A lone phenylalanine, set in a helix among small and aliphatic side chains, is the most distinctive residue of this site on the target, a stress-response A/B barrel domain-containing protein. The binder is an antibody Fv, with heavy (HC) and light (LC) chains each numbered sequentially.

Target sequence: MIRRRFIGSAALFGVAGIMGFAMRPKKKPLLHHVFFWLKNPQSEADKQQLISGLKTLAAIPTIRQIHVGVLASTEKREVVDTSWSVSELMFFDDEAGQKTYQDHPLHLAFIKNCSHLWEKVVVYDAIDV

Starting Fv: VH: QVQLVQSGAEVKKPGASVKVSCKGSGYTFTSYLMHWVRQAPGQRLEWIGEIVAQIDYIRYNQKFKGRVTLTVDISASTAYMELSSLRSEDTAVYYCARREMVDRDQEIWGQGTLVTVSS VL: DVVMTQSPLSLPVTPGEPASISCRSSQSVDDESGYAELNWYLQKPGQSPQLLIYGASNRASGVPDRFSGSGSGTDFTLKISRVEAEDVGVYYCMQESDDPYTFGQGTKVEIK

Predicted complex (target, then binder):
Amino acid sequence: MIRRRFIGSAALFGVAGIMGFAMRPKKKPLLHHVFFWLKNPQSEADKQQLISGLKTLAAIPTIRQIHVGVLASTEKREVVDTSWSVSELMFFDDEAGQKTYQDHPLHLAFIKNCSHLWEKVVVYDAIDV
Amino acid sequence: QVQLVQSGAEVKKPGASVKVSCKGSGYTFTSYLMHWVRQAPGQRLEWIGEIVAQIDYIRYNQKFKGRVTLTVDISASTAYMELSSLRSEDTAVYYCARREMVDRDQEIWGQGTLVTVSS
Amino acid sequence: DVVMTQSPLSLPVTPGEPASISCRSSQSVDDESGYAELNWYLQKPGQSPQLLIYGASNRASGVPDRFSGSGSGTDFTLKISRVEAEDVGVYYCMQESDDPYTFGQGTKVEIK
Repeated sequence: MIRRRFIGSAALFGVAGIMGFAMRPKKKPLLHHVFFWLKNPQSEADKQQLISGLKTLAAIPTIRQIHVGVLASTEKREVVDTSWSVSELMFFDDEAGQKTYQDHPLHLAFIKNCSHLWEKVVVYDAIDV
Repeated sequence: QVQLVQSGAEVKKPGASVKVSCKGSGYTFTSYLMHWVRQAPGQRLEWIGEIVAQIDYIRYNQKFKGRVTLTVDISASTAYMELSSLRSEDTAVYYCARREMVDRDQEIWGQGTLVTVSS
Repeated sequence: DVVMTQSPLSLPVTPGEPASISCRSSQSVDDESGYAELNWYLQKPGQSPQLLIYGASNRASGVPDRFSGSGSGTDFTLKISRVEAEDVGVYYCMQESDDPYTFGQGTKVEIK
């Protein structure tokens, strides 16, 4: 079995993204990974409000793929951080695409509407090698 | 499959208001951005505005500002477009449209609602 | 408002023939990353518009590969490599770069 080692292929991102991912230029994508700590982490209503707000960002055209997540039930280990409530993972073609997202009116409206929900946000921006 | 079903045709007099509904069904994930577009007989498509109610995001074409109101009842999965102070030139088919994809490769349109304004 | 100008406005074709539609904008519709905020729609007789092409060159889901888009900045082209009877209707370009979003006049494609 020959597995594509570099990009991890469309199989890593599921069926819905296969065609879009395969049709992209051979750019090194930018991964924008954000973790949110809610002010009220026990509030299911606040968690769902943040999740719903994050999903609306999918309308921003430079986002090639978006995943909104919650803690998985994986094995507890010292290196597994379980202190956050909601995660956001986005893929862009390049840094300019991320900047367009950052300044987009939809993103600004999301911040205005939802930023009261969290006490802490951590952002990891990475480029593919 | 995701569908957008709009309310039926309406006949209105000048000066009245109309409220067109657009109900979504069969959907479980993606953007809630709803566009509204109209097409007068024999004319090009014309963008009215867009809404994402979850984040209080509303944009209106300035041509309609002050006469159009976009709202969403999230629990009913229904968007509304209300146009007031109707004129004969507002006679058109009104469409709702929604982007329903993680990858932006699909856009779902309602079947259209004919609004006739007769003097 | 950004003015979108299509050419031709009427395009009679013979089935199996190629077709080409031009769209020009009064200003660039590219974003800072070079993404062209330019879509193509087909409105078949009696139907709602349907998305064909987004980002100037990306085919929407379910759109046959005989449709292709190209261009950037202010100049865009939709091509149909071999027109089929089901392709008749009015084609619109549309920009999402500036508020309000605007459409071209439409190009009516019909079998001659």

All structures and binding effects here are computed predictions, not experimental findings.

## Candidate 1: HC Asp103

The substitution is HC D103Y, and the predicted verdict is destabilizing for binding. Asp103, in CDR-H3, has no steady target contact in the parent, and the tyrosine variant cannot be placed reliably, so contacts do not explain the loss. Aspartate stays.

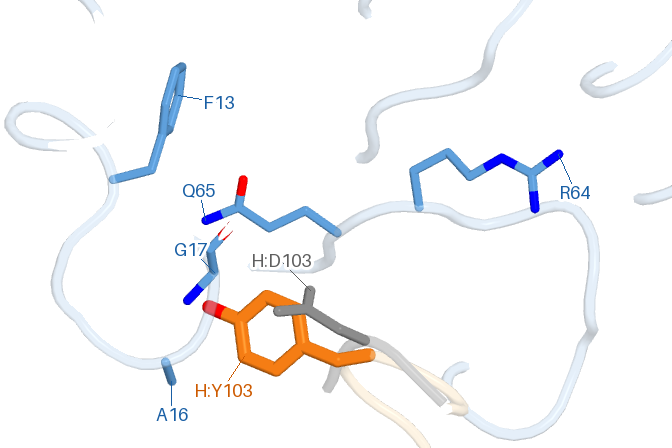
HC D103Y overlaid on the parent's pose near target Phe13, Arg64 and Gln65, with the old side chain gray, the new one orange and target residues blue. Throughout, dashed lines are the polar contacts of just the one model drawn; the discussion ignores those that don't recur across predictions.

## Candidate 2: CDR-H1, CDR-H2 and CDR-L1

With HC S31I, I55Y and D56W plus LC D31Y, the binder likely ranks far below the parent. HC Ile55 originally rests against target Ala109, Phe110 and Asn113, while the other replaced residues only graze the surface. No dependable pose emerges. Adjacent aromatics may crowd CDR-H2, but no single substitution can be blamed, and all are dropped.

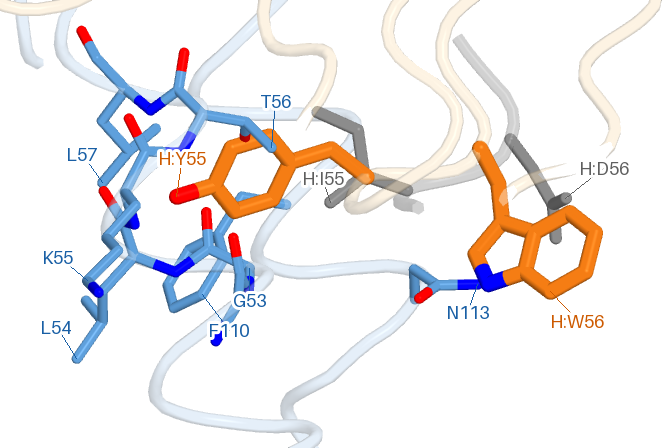
HC I55Y and D56W overlaid on the parent's pose near target Thr56, Phe110 and Asn113.

## Candidate 3: HC Tyr57

With HC Y57S, predicted binding suffers greatly. This CDR-H2 tyrosine lies across target Pro105, Leu106 and Ala109, and the serine variant has no reliable pose. Serine is probably too small and polar to cover that nonpolar helical surface. Tyrosine stays.

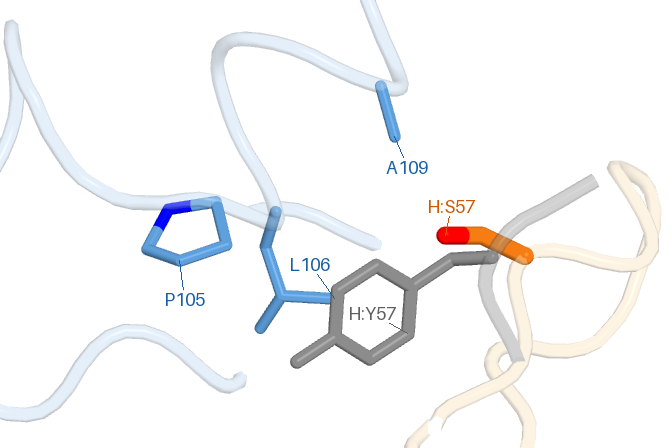
HC Y57S overlaid on the parent's pose beside target Pro105, Leu106 and Ala109.

## Candidate 4: CDR-H1, CDR-H3 and CDR-L1

The variant carrying HC F29Y, L33I and R99L plus LC Y35L is predicted to bind less tightly than the parent. Beforehand, HC Leu33 meets target Ala59, HC Arg99 brushes it, and LC Tyr35 leans on target Pro61 and Arg64. HC Phe29 makes no steady contact. Reshaped side chains may spoil that fit, but the new pose is uncertain and the effects are inseparable. None is kept.

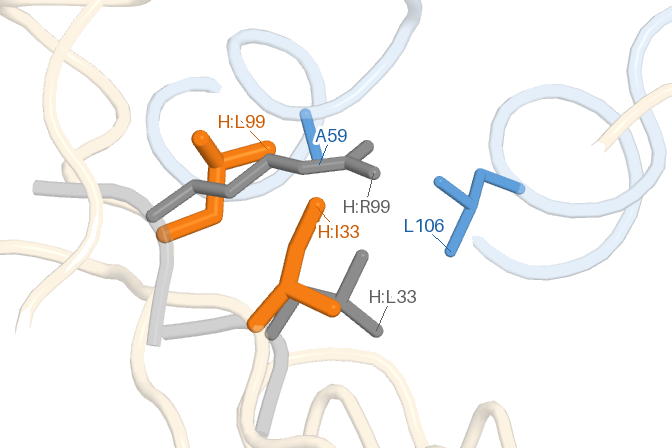
HC R99L and L33I overlaid on the parent's pose near target Ala59 and Leu106.

## Candidate 5: HC Arg59

HC R59I is computed to destabilize binding. The CDR-H2 arginine only skims target Pro105, and the isoleucine variant cannot be positioned with confidence. So faint a contact leaves the loss unexplained. Arginine stays.

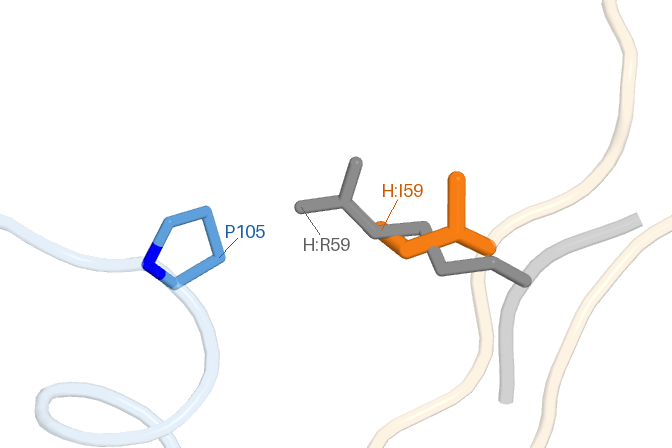
HC R59I beside target Pro105.

## Candidate 6: LC Glu37

With LC E37Y, the binder likely ranks above the parent. Glutamate at this CDR-L1 position holds no steady contact, whereas tyrosine reaches target His104. The pose shifts, bringing LC Ser33 against target Lys99, LC Tyr35 against target Thr100, and LC framework Tyr54 against target Pro61. An aromatic ring offers histidine a broad packing surface, which may help seat the light chain. This candidate becomes the parent.

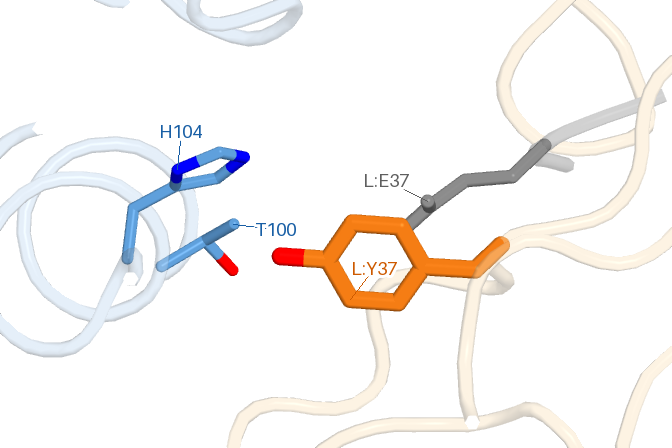
LC E37Y near target Thr100 and His104.

## Candidate 7: HC Val52

Modelled binding suffers badly with HC V52Y. The CDR-H2 valine fits against target Thr56, and with tyrosine no trustworthy pose is found. A space suited to a compact branched side chain probably cannot hold a ring. Valine stays.

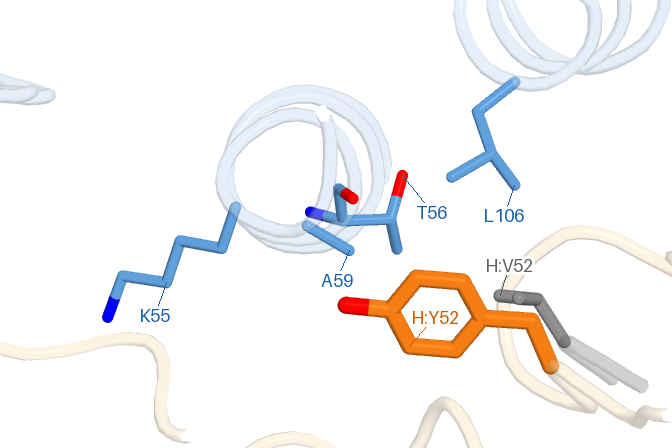
HC V52Y among target Lys55, Thr56, Ala59 and Leu106.

## Candidate 8: HC Phe29

The HC F29L variant is expected to bind more tightly than the parent. Neither residue steadily touches the target, so contacts offer no explanation, though an indirect effect on the shape of CDR-H1 is possible. Leucine is carried forward.

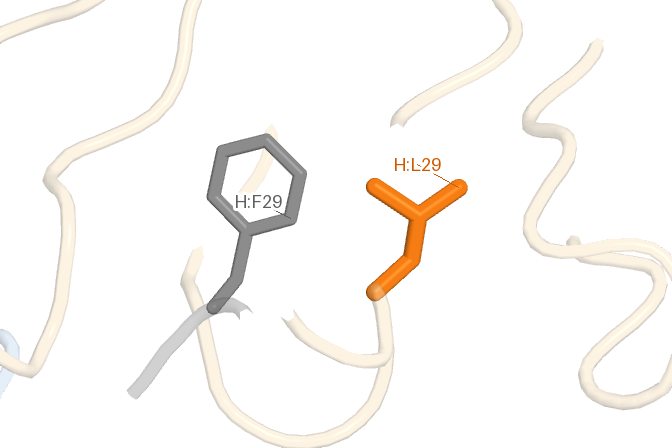
HC F29L, with the parent overlaid on the new pose and no target residue close enough to draw.

## Candidate 9: LC Tyr37

For LC Y37Q, the predicted verdict is destabilizing. Glutamine gives up the packing against target His104, the pose moves, and LC Asp31 no longer packs against target Thr100. Since both glutamate and neutral glutamine trail tyrosine, the benefit seems to come from the ring rather than merely from removing a charge. Tyrosine stays.

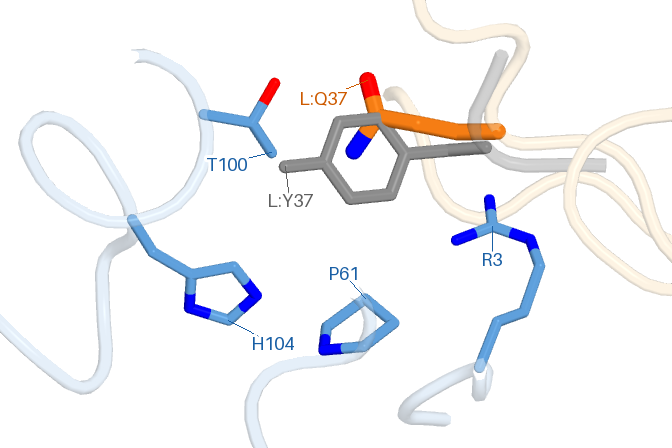
LC Y37Q near target Pro61, Thr100 and His104.

## Candidate 10: CDR-H2, CDR-H3 and CDR-L1

With HC Q54E, E100P and V102R plus LC S33Y, the binder likely outranks the parent. LC Ser33 touches target Ala96 and Lys99 and hydrogen-bonds to the Ala96 backbone. Tyrosine instead lies along target Lys99, Thr100 and Asp103, hydrogen-bonding to that aspartate.

The new HC residues make only glancing contacts. Glu54 trades packing on target Thr56 for a light touch there and at Ser52 and Asn113. HC Pro100 grazes target Ala58 and Ala59, where glutamate had no steady partner. HC Arg102 brushes target Ala58 and Ile66, whereas valine brushed Arg4.

As the pose adjusts, HC Ser31 gains a hydrogen bond to the backbone of target Ser52 and packs against Lys55. No substitution can be credited alone, and all four enter the new parent.

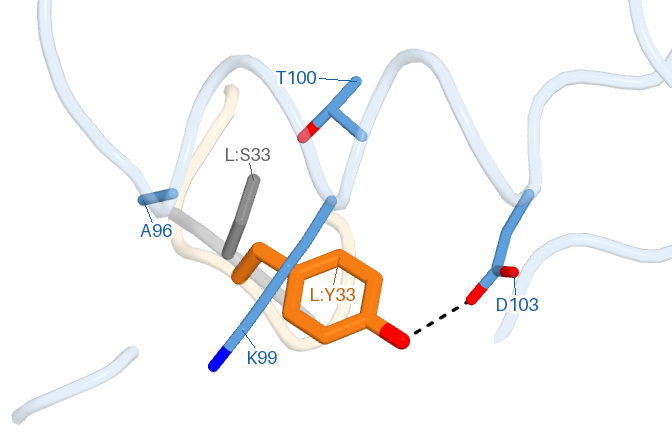
LC S33Y, with the parent overlaid on the new pose, near target Ala96, Lys99, Thr100 and Asp103.

## Candidate 11: HC Arg104

Predicted binding is essentially unaffected by HC R104S. The CDR-H3 arginine just reaches target Gln65, while serine, in a shifted pose, has no steady partner. That marginal contact appears dispensable. The parent is retained.

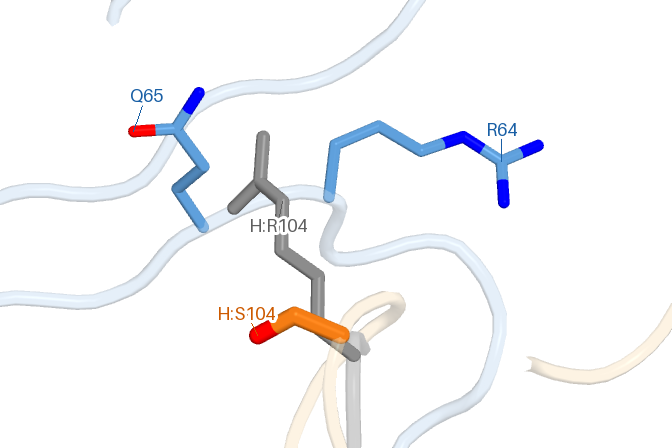
HC R104S near target Arg64 and Gln65.

## Candidate 12: HC Ile55

The HC I55H variant is predicted to bind less tightly than the parent. Isoleucine nestles among target Thr56, Ala109, Phe110 and Asn113. Histidine keeps Thr56 and Asn113 and adds a hydrogen bond to Thr56, but loses Ala109 and Phe110. The polar bond apparently does not repay the lost hydrophobic packing. Isoleucine stays.

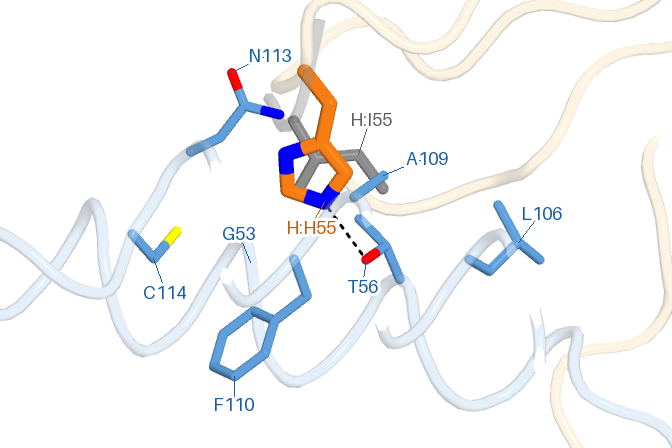
HC I55H among target Thr56, Ala109, Phe110 and Asn113.

## Candidate 13: CDR-L1 and CDR-L3

Together, LC Q27K, Y35M, S97D and Y101W are computed to be strongly destabilizing for binding. LC Met35 preserves tyrosine's contacts with target Pro61, Thr62 and Thr100, and LC Asp97 gains a salt bridge to target Arg5. LC positions 27 and 101 lack steady contacts before and after. However, the pose shifts and LC Tyr37 leaves target His104. That loss may contribute, though it cannot be traced to one substitution. The set is dropped.

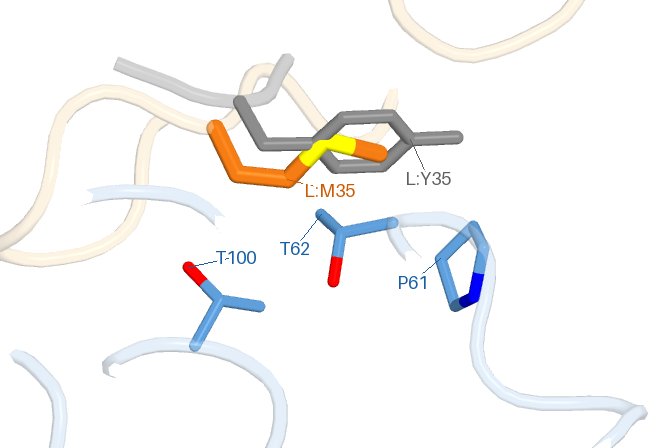
LC Y35M beside target Pro61, Thr62 and Thr100.

## Candidate 14: LC Tyr33

With LC Y33A, the binder likely ranks alongside the parent. Alanine loses target Thr100 and Asp103, including the hydrogen bond, but keeps Lys99 and meets Ala96 as the pose moves. The ring thus seems unnecessary, which cautions against crediting it for candidate 10. The parent is retained.

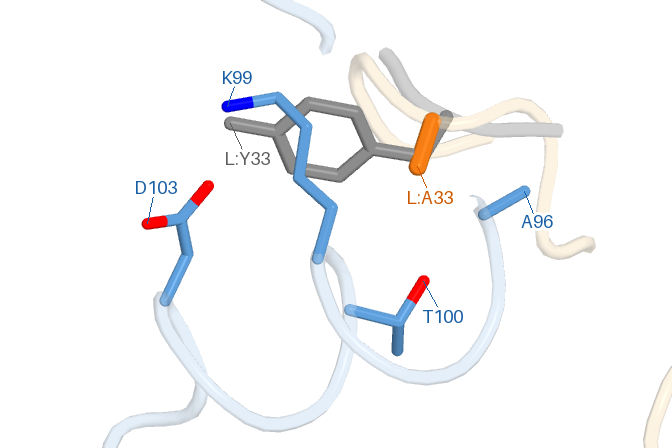
LC Y33A near target Ala96, Lys99, Thr100 and Asp103.

## The resulting design

Candidate 10 is the best overall, with predicted binding far better than the start. It carries HC F29L, Q54E, E100P and V102R, and LC S33Y and E37Y.

Final Fv: VH: QVQLVQSGAEVKKPGASVKVSCKGSGYTLTSYLMHWVRQAPGQRLEWIGEIVAEIDYIRYNQKFKGRVTLTVDISASTAYMELSSLRSEDTAVYYCARRPMRDRDQEIWGQGTLVTVSS VL: DVVMTQSPLSLPVTPGEPASISCRSSQSVDDEYGYAYLNWYLQKPGQSPQLLIYGASNRASGVPDRFSGSGSGTDFTLKISRVEAEDVGVYYCMQESDDPYTFGQGTKVEIK

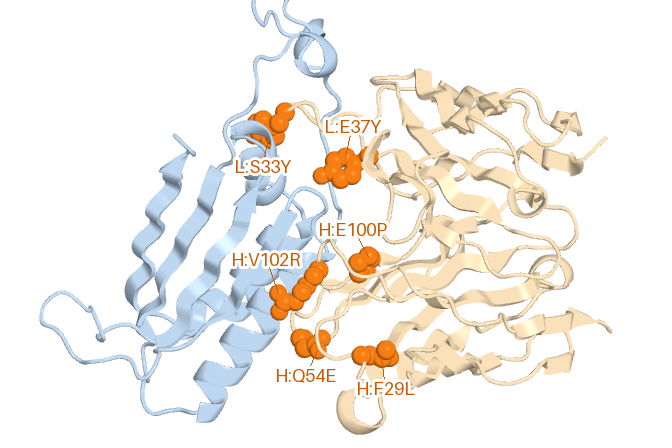
The final complex, with the target pale blue, the binder pale orange and side chains that differ from the start as orange spheres.

## What this target wants

The predictions favor closely fitted nonpolar packing from CDR-H2: an aromatic at HC 57 over target Pro105, Leu106 and Ala109, an aliphatic residue at HC 55 against target Ala109 and Phe110, and a compact one at HC 52 beside target Thr56.

On the light chain, they favor tyrosine at LC 37 against target His104, accompanied by LC Tyr35 and Tyr54 around target Pro61, neither tested alone. Modelled hydrogen bonds from HC Ser31, HC Asp56 and LC Asp31 reach target Ser52, Asn113 and Thr100, respectively. Leucine is preferred to phenylalanine at HC 29, while LC 33 and HC 104 tolerate small residues.

The predictions disfavor bulk at HC 52, shrinking HC 57, and replacing HC Arg59 with isoleucine or HC Asp103 with tyrosine. They also disfavor gaining a hydrogen bond or salt bridge at the cost of packing on target Phe110 or His104.